# Side chains at the interface of a minibinder and a zinc ribbon protein

The starting design was a helical minibinder of 84 residues, and its target was a zinc ribbon domain-containing protein from Desulfobacterales. All structures and binding outcomes described here were predicted by computer, not measured.

Target sequence: MPEEIYSYDVRCRTCHTLFKVQLFESHEKNLFLADKKDWYCEKCKKEYFSKQTEKLTRAQQAIGLPELKGSQKMVSWAVKIRAELMNKADYLKKSLKFENDDERELSGKAFEKFFKEWQGKTDAKWWIDRRKMSVQAISKRVEEISESIEKK

Starting design: GMIEKLKKVLEEIEKNPNVDASDIFFQLEEISDEYGDPKLDEYIDFFSFYGDAQDDPKFAEIYGDNKYILNKIKLALRELIYGN

Here is the predicted structure of the unmutated complex.
């Protein structure tokens, strides 16, 4: 049986152009969504997110992260993923507590090497493949680096 | 072929309605890279903002909503597989 797909007229919140959207709920719920929620035409969405990607890219370059390689779509995703993972790693670093100065110094060196490894990851795909990386996975890699430093 | 790979993606969404739409998007991007189909590439452009929208208060409620985006993807896949 064919599914019923309903189209609704909405107005772009940014440019006020009238356009159609297809909604997938009941007619009553779709009318609420069309009337009450903010809709954006494709042109205005594209312009907005291009500017946000540019801002994030400049911010990352300012802290020494390289420009990512890949298609424009993939780079846009990867820049955001890199920012999220960097924030996650930084939070882990700042949350750690140490019993002595030797442990603190070792941890600092390990994180320094860890972030340097990430500075070498210039492919957008590398970041996208790791978009769901956990704090535990980051902690494990930092611990591996710590052990490597101690063996020297 | 491409159509058989697209059918498998559609089956995955139908089998798991809560699948992460970003995972589906990246599967479609890989298929688009392999086959270079212009219609598929056009639909991928429509979905490309999903990741950005999820964390932007201006866009998150609709354009960052997993259920909404999966429904748009299913519609596009059905047109690519069975339309025309």
């Amino acid at each position: 049986m064919p599914e019923e797909i309903y189209s609704y007229d909405v107005r772009c919140r940014t440019c006020h152009t009238l356009f159609k959207v297809q909604l997938f709920e009941s007619h009553e719920k779709n009318l609420f969504l069309a009337d009450k929620k903010d809709w954006y035409c494709e042109k205005c969405k594209k312009e907005y997110f291009s500017k946000q990607t540019e801002k994030l890219t400049r911010a990352q370059q300012a802290i020494g992260l390289p420009e990512l390689k890949g298609s424009q779509k993939m780079v846009s995703w990867a820049v955001k993923i890199r920012a999220e993972l960097m924030n996650k790693a930084d939070y882990l670093k700042k949350s750690l507590k140490f019993e002595n100065d030797d442990e603190r110094e070792l941890s600092g060196k390990a994180f320094e090497k860890f972030f340097k490894e990430w500075q070498g990851k210039t492919d957008a795909k590398w970041w996208i493949d790791r978009r769901k990386m956990s704090v535990q996975a980051i902690s494990k890699r930092v611990e591996e680096i710590s052990e490597s430093i101690e063996k020297k | 072929g491409m159509i058989e790979k697209l059918k498998k993606v559609l089956e995955e969404i139908e089998k798991n309605p809560n699948v992460d739409a970003s995972d589906i998007f990246f599967q479609l991007e890989e298929i688009s890279d392999e086959y270079g189909d212009p219609k598929l590439d056009e639909y991928i452009d429509f979905f490309s903002f999903y990741g950005d929208a999820q964390d932007d208060p201006k866009f998150a409620e609709i354009y960052g909503d997993n259920k909404y985006i999966l429904n748009k993807i299913k519609l596009a896949l059905r047109e690519l597989i069975y339309g025309n």

Binder helix 2 lay against target M74 and W77 and formed salt bridges with target K125, R131 and K132. Helix 3 met target K73, W77, K80 and F49. The following loop and helix 4 covered target W39, Y40 and Y48, while helix 5 rested on target F24.

Each design was made from the best one so far, called the template, and compared with it. Residues belong to the binder unless marked as the target's.

## Helix 3 beside target W77

In mutant D52S, predicted target binding was preserved. D52 in helix 3 had rested on target F49 and hydrogen-bonded to target S76. Serine, also small and polar, kept both contacts and added hydrogen bonds with target S76, W77 and K80. Helix 2 gained some salt bridges and lost others, so the changes may have balanced out. The starting design remained the template.

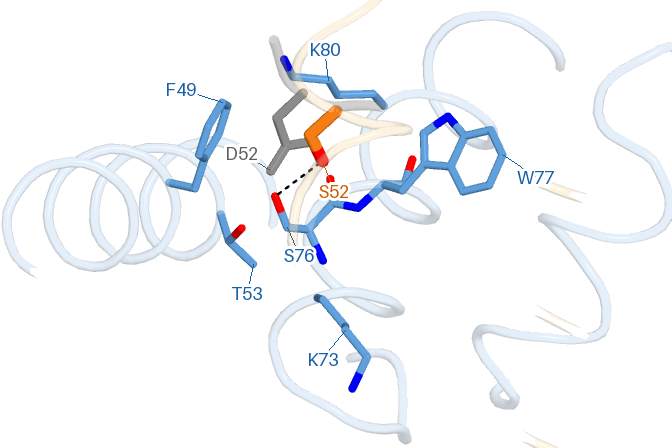
D52S near target F49, S76, W77 and K80, with the old side chain in gray, the new one in orange and target residues in blue. Throughout, dashed lines are the polar contacts of just the one model drawn; some don't hold up in repeat predictions, and the text doesn't count them.

G51I was likely a setback. Glycine in helix 3 had only grazed target W77 and K80, whereas isoleucine packed against the tryptophan. However, S22 lost its own contact with that ring, and I44 and D45 no longer packed against target K73. In this template, the added bulk may have unsettled its neighbours, and the design was set aside.

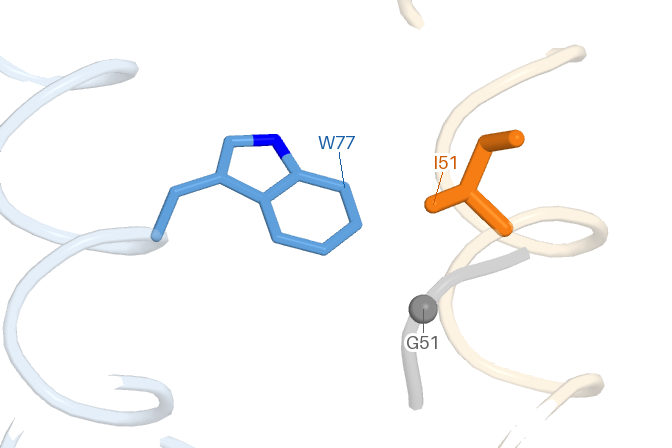
G51I beside target W77.

## Across helices 2, 3 and 4

Together, F26N, Y50R, F59L and I62L rendered the binder far less sticky in the prediction. F26 had nestled among target M74, W77, I128 and R131, and Y50 had leaned on target W77, but their polar replacements made only glancing contact. The binder shifted, with L59 meeting target L33 instead of the pocket of target Y40, K45, Y48 and F49, and L62 leaving target K37 and W39. Lost aromatic packing was a plausible cause, though no single mutation could be blamed. None was kept.

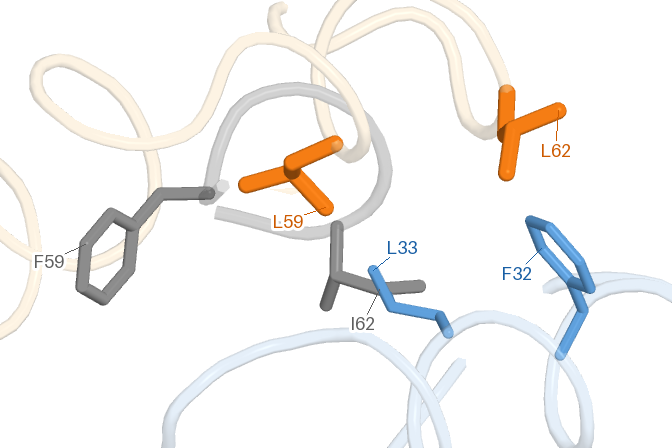
F59L and I62L near target F32 and L33, with the old binder laid onto the new pose.

In the mutant combining F26E, F46E, F49T and D55K, predicted binding was enhanced. E26 in helix 2 gave up some hydrophobic packing but stayed on target W77 and formed salt bridges with target K125 and R131, despite the nearby target D129. In helix 3, E46 sat against the like-charged target E42, and the smaller T49 still reached target F49.

D55K removed a negative charge near target E84, while D52 took over the salt bridge to target K80. Better charge matching overall may explain the gain, but the mutations were not tested separately. This design became the template.

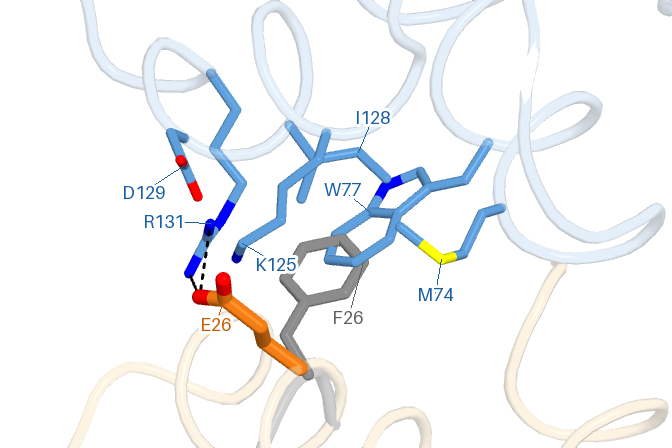
F26E among target M74, W77, K125, I128, D129 and R131.

## The centre of the interface

G51I, made on this new template, was likely an improvement. Glycine had no lasting target contact here, and isoleucine again laid its hydrophobic side chain on target W77. This time other contacts were added: E26 reached target I128, T49 reached target K45, and D33 hydrogen-bonded to target S71. The intervening mutations may have made room for it, which shows why a substitution must be judged in context. I51 was carried forward.

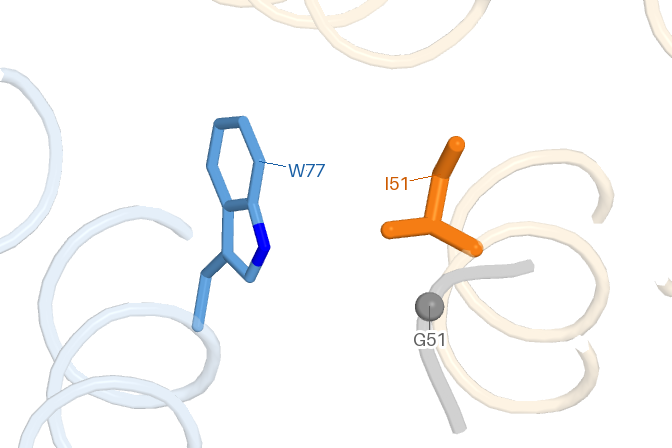
G51I and the neighbouring target W77.

F25R made the modelled binder less sticky toward the target. Arginine in helix 2 still lay against target W77, as phenylalanine had, but I51 lost that ring and I44 lost target K73. A flexible, charged side chain probably supported this hydrophobic cluster less well. The template kept F25.

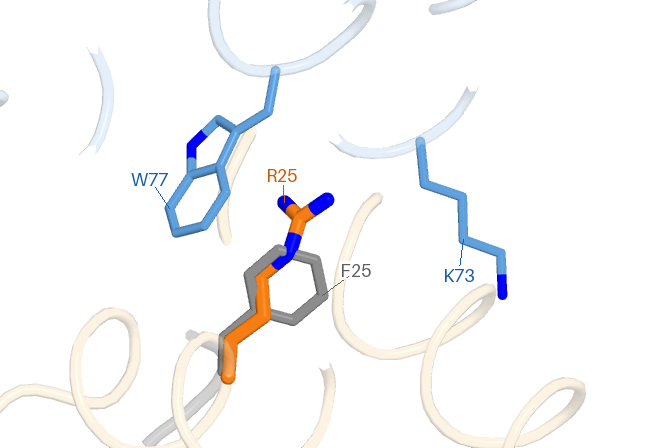
F25R near target K73 and W77.

In mutant E46K, predicted binding was diminished. E46 in helix 3 had packed against target E42 despite their like charges, so lysine might have offered a salt bridge. Instead it scarcely reached that glutamate, and D45 lost its salt bridge to target K73. Opposite charges seemingly help only where the geometry lets them pair. E46 stayed.

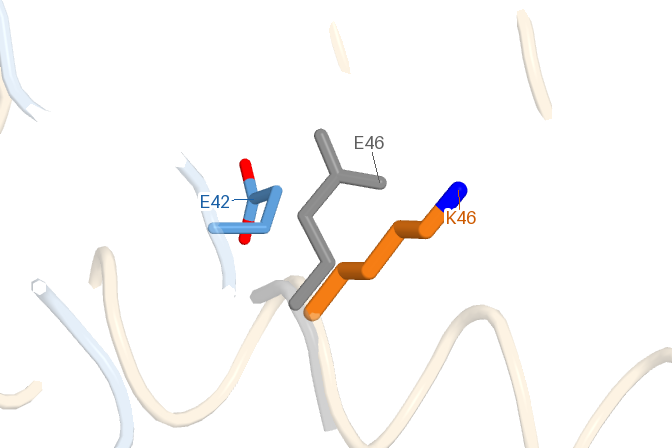
E46K beside target E42.

The combination of T49V, D52Y, F59L and Y68L was likely a large setback. V49 held target F49 but let go of target K45 and K46, while Y52 lay on target W77 and K80 without the former salt bridge. In the loop, L59 lost target Y40, K45 and Y48, and in helix 5, L68 moved from target F24 to target K37 and W39. F59L had now appeared in two much poorer designs, making it a suspect, though it was never isolated. The template was unchanged.

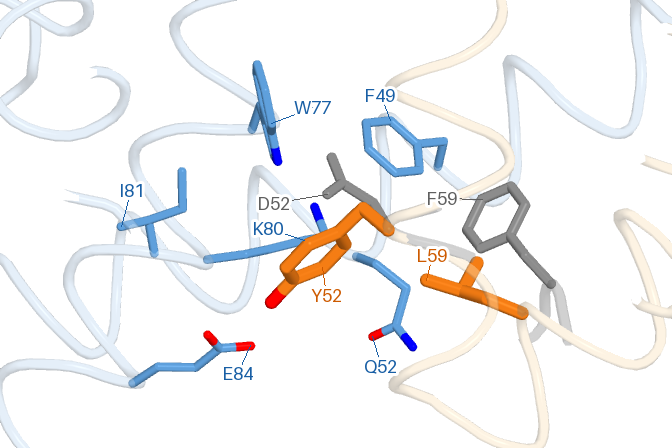
F59L and D52Y near target F49, Q52, W77 and K80, with the old binder laid onto the new pose.

D52Y alone left the binder about as sticky as before in the prediction. Tyrosine retained aspartate's packing against target F49 and K80 and added target W77, perhaps making up for the lost salt bridge. By itself, then, it did not account for the preceding setback. D52 was retained.

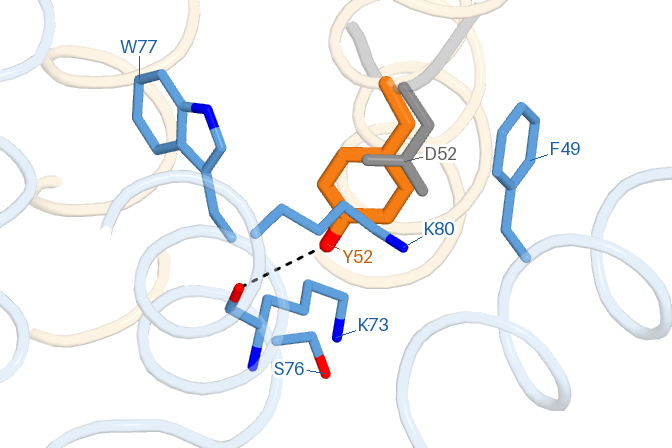
D52Y among target F49, W77 and K80.

## Helix 2 and the helix 5 flank

In mutant D23Y, predicted binding was greatly diminished. D23 in helix 2 had paired with target R131 and K132, whereas tyrosine found no stable partner. Nearby, D20 lost its salt bridge to target K132, and S22 lost its hydrogen bonds to target R131. The aspartate appeared to anchor a polar network on this basic patch, and it stayed in the template.

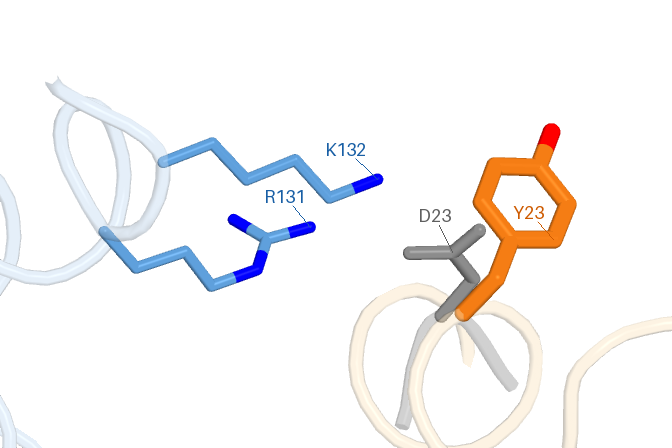
D23Y near target R131 and K132.

E29I was likely an improvement. Glutamate in helix 2 had lain against target K73 and M74 without forming a salt bridge. Isoleucine kept both contacts and also reached target W77. A hydrophobic residue probably suited this surface, formed by methionine, tryptophan and the hydrocarbon stem of lysine. The design became the template.

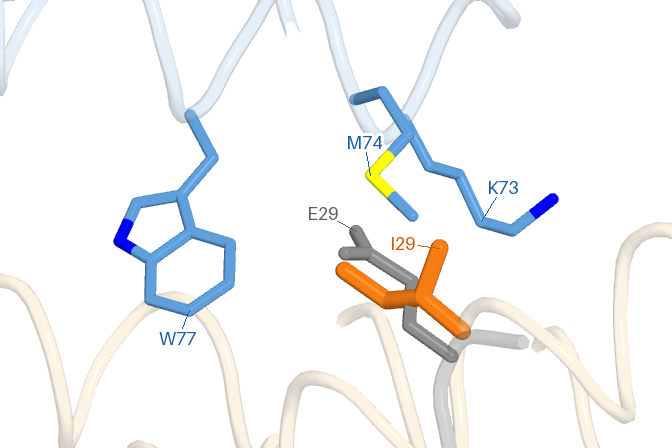
E29I beside target K73, M74 and W77.

L75H rendered the modelled binder neither more nor less sticky. Leucine in helix 5 had touched target I5, Q22 and F24. Histidine lost the phenylalanine but added a hydrogen bond to the glutamine, apparently an even trade. The template kept L75.

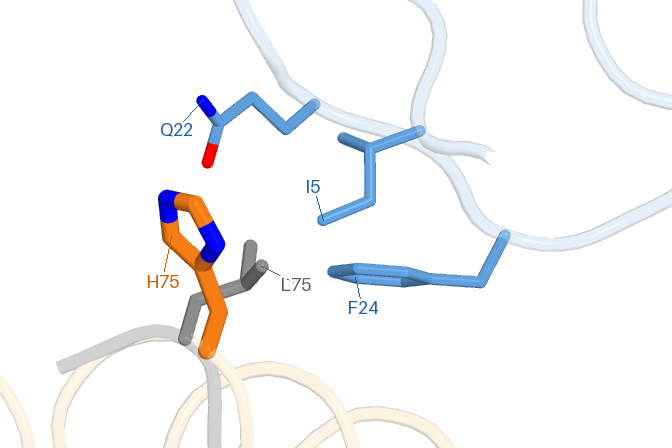
L75H near target I5, Q22 and F24.

## Around target K73, F24 and W77

In the mutant carrying I29G, I44D, K58I and E61Q, predicted binding was diminished. Glycine gave up the packing of I29 against target K73, M74 and W77, and D44 only brushed target K73, where isoleucine had rested. I58 still met target Y40, while Q61 stayed on target K37 but lost the salt bridge. Reduced hydrophobic packing would fit the E29I result, although the lost charge pair could also have mattered. None was carried forward.

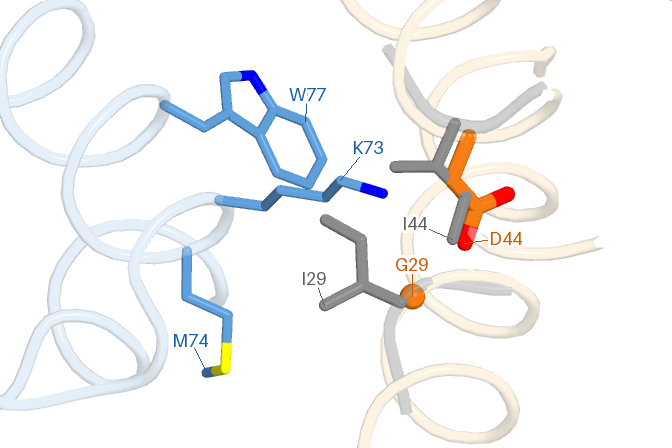
I29G and I44D near target K73, M74 and W77.

S32Q was likely a wash. Serine in helix 2 had only skimmed target K73, and the longer glutamine made no consistent contact, suggesting that this position contributed little. S32 was retained.

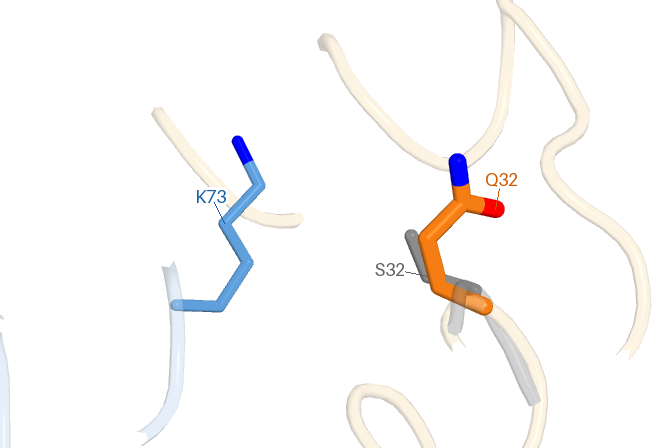
S32Q near target K73.

N71I left the binder's predicted stickiness about the same. Both residues packed against target F24 from helix 5. K67 gained contact with that ring while K72 and L75 lost it, so the added hydrophobicity seemed merely to redistribute the packing. The template kept N71.

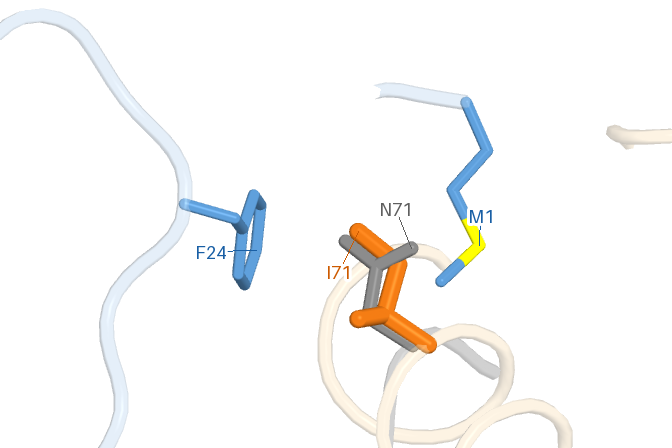
N71I near target M1 and F24.

In mutant I51Y, predicted binding was diminished. Isoleucine in helix 3 had sat on target W77, but tyrosine made no lasting target contact. Its larger, rigid ring probably could not fit the same space. I51 stayed.

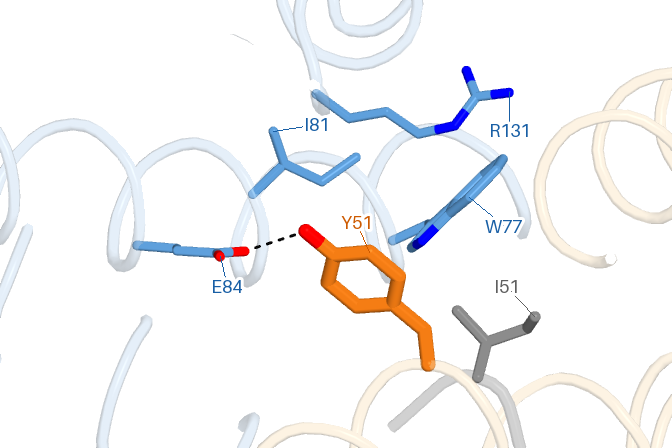
I51Y near target W77, I81, E84 and R131.

## The whole interface

The best design overall was the template that followed E29I. It carried F26E, E29I, F46E, F49T, G51I and D55K, and it ranked far above the start, with a confidently predicted interface.

Final design: GMIEKLKKVLEEIEKNPNVDASDIFEQLIEISDEYGDPKLDEYIDEFSTYIDAQKDPKFAEIYGDNKYILNKIKLALRELIYGN

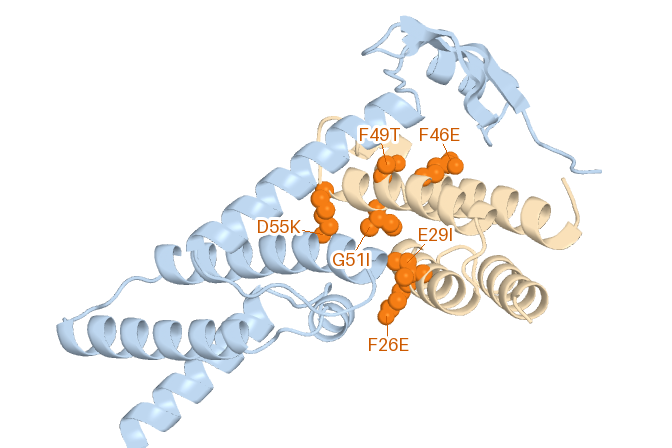
The final complex, with the target in pale blue, the binder in pale orange and the side chains that differ from the start as orange spheres.

The predictions favored a binder that presented acidic side chains to target K125, R131 and K132. D23 had the clearest support there, accompanied by D20, E26 and E30. Around target W77, they favored hydrophobic residues of suitable size: phenylalanine at 25 and isoleucine at 29 and 51, with I51 helping only after other mutations were in place. The best design also kept aromatic F59 and Y63 against target Y40 and its neighbours, and paired K55 with target E84, though these were not tested alone. Positions 32, 52, 71 and 75 tolerated the single substitutions tried.

The predictions argued against tyrosine at 23 or 51, arginine at 25 and lysine at 46. With less certainty, because the mutations came in groups, they also argued against shrinking F59 or removing the hydrophobic side chains at 29 and 44.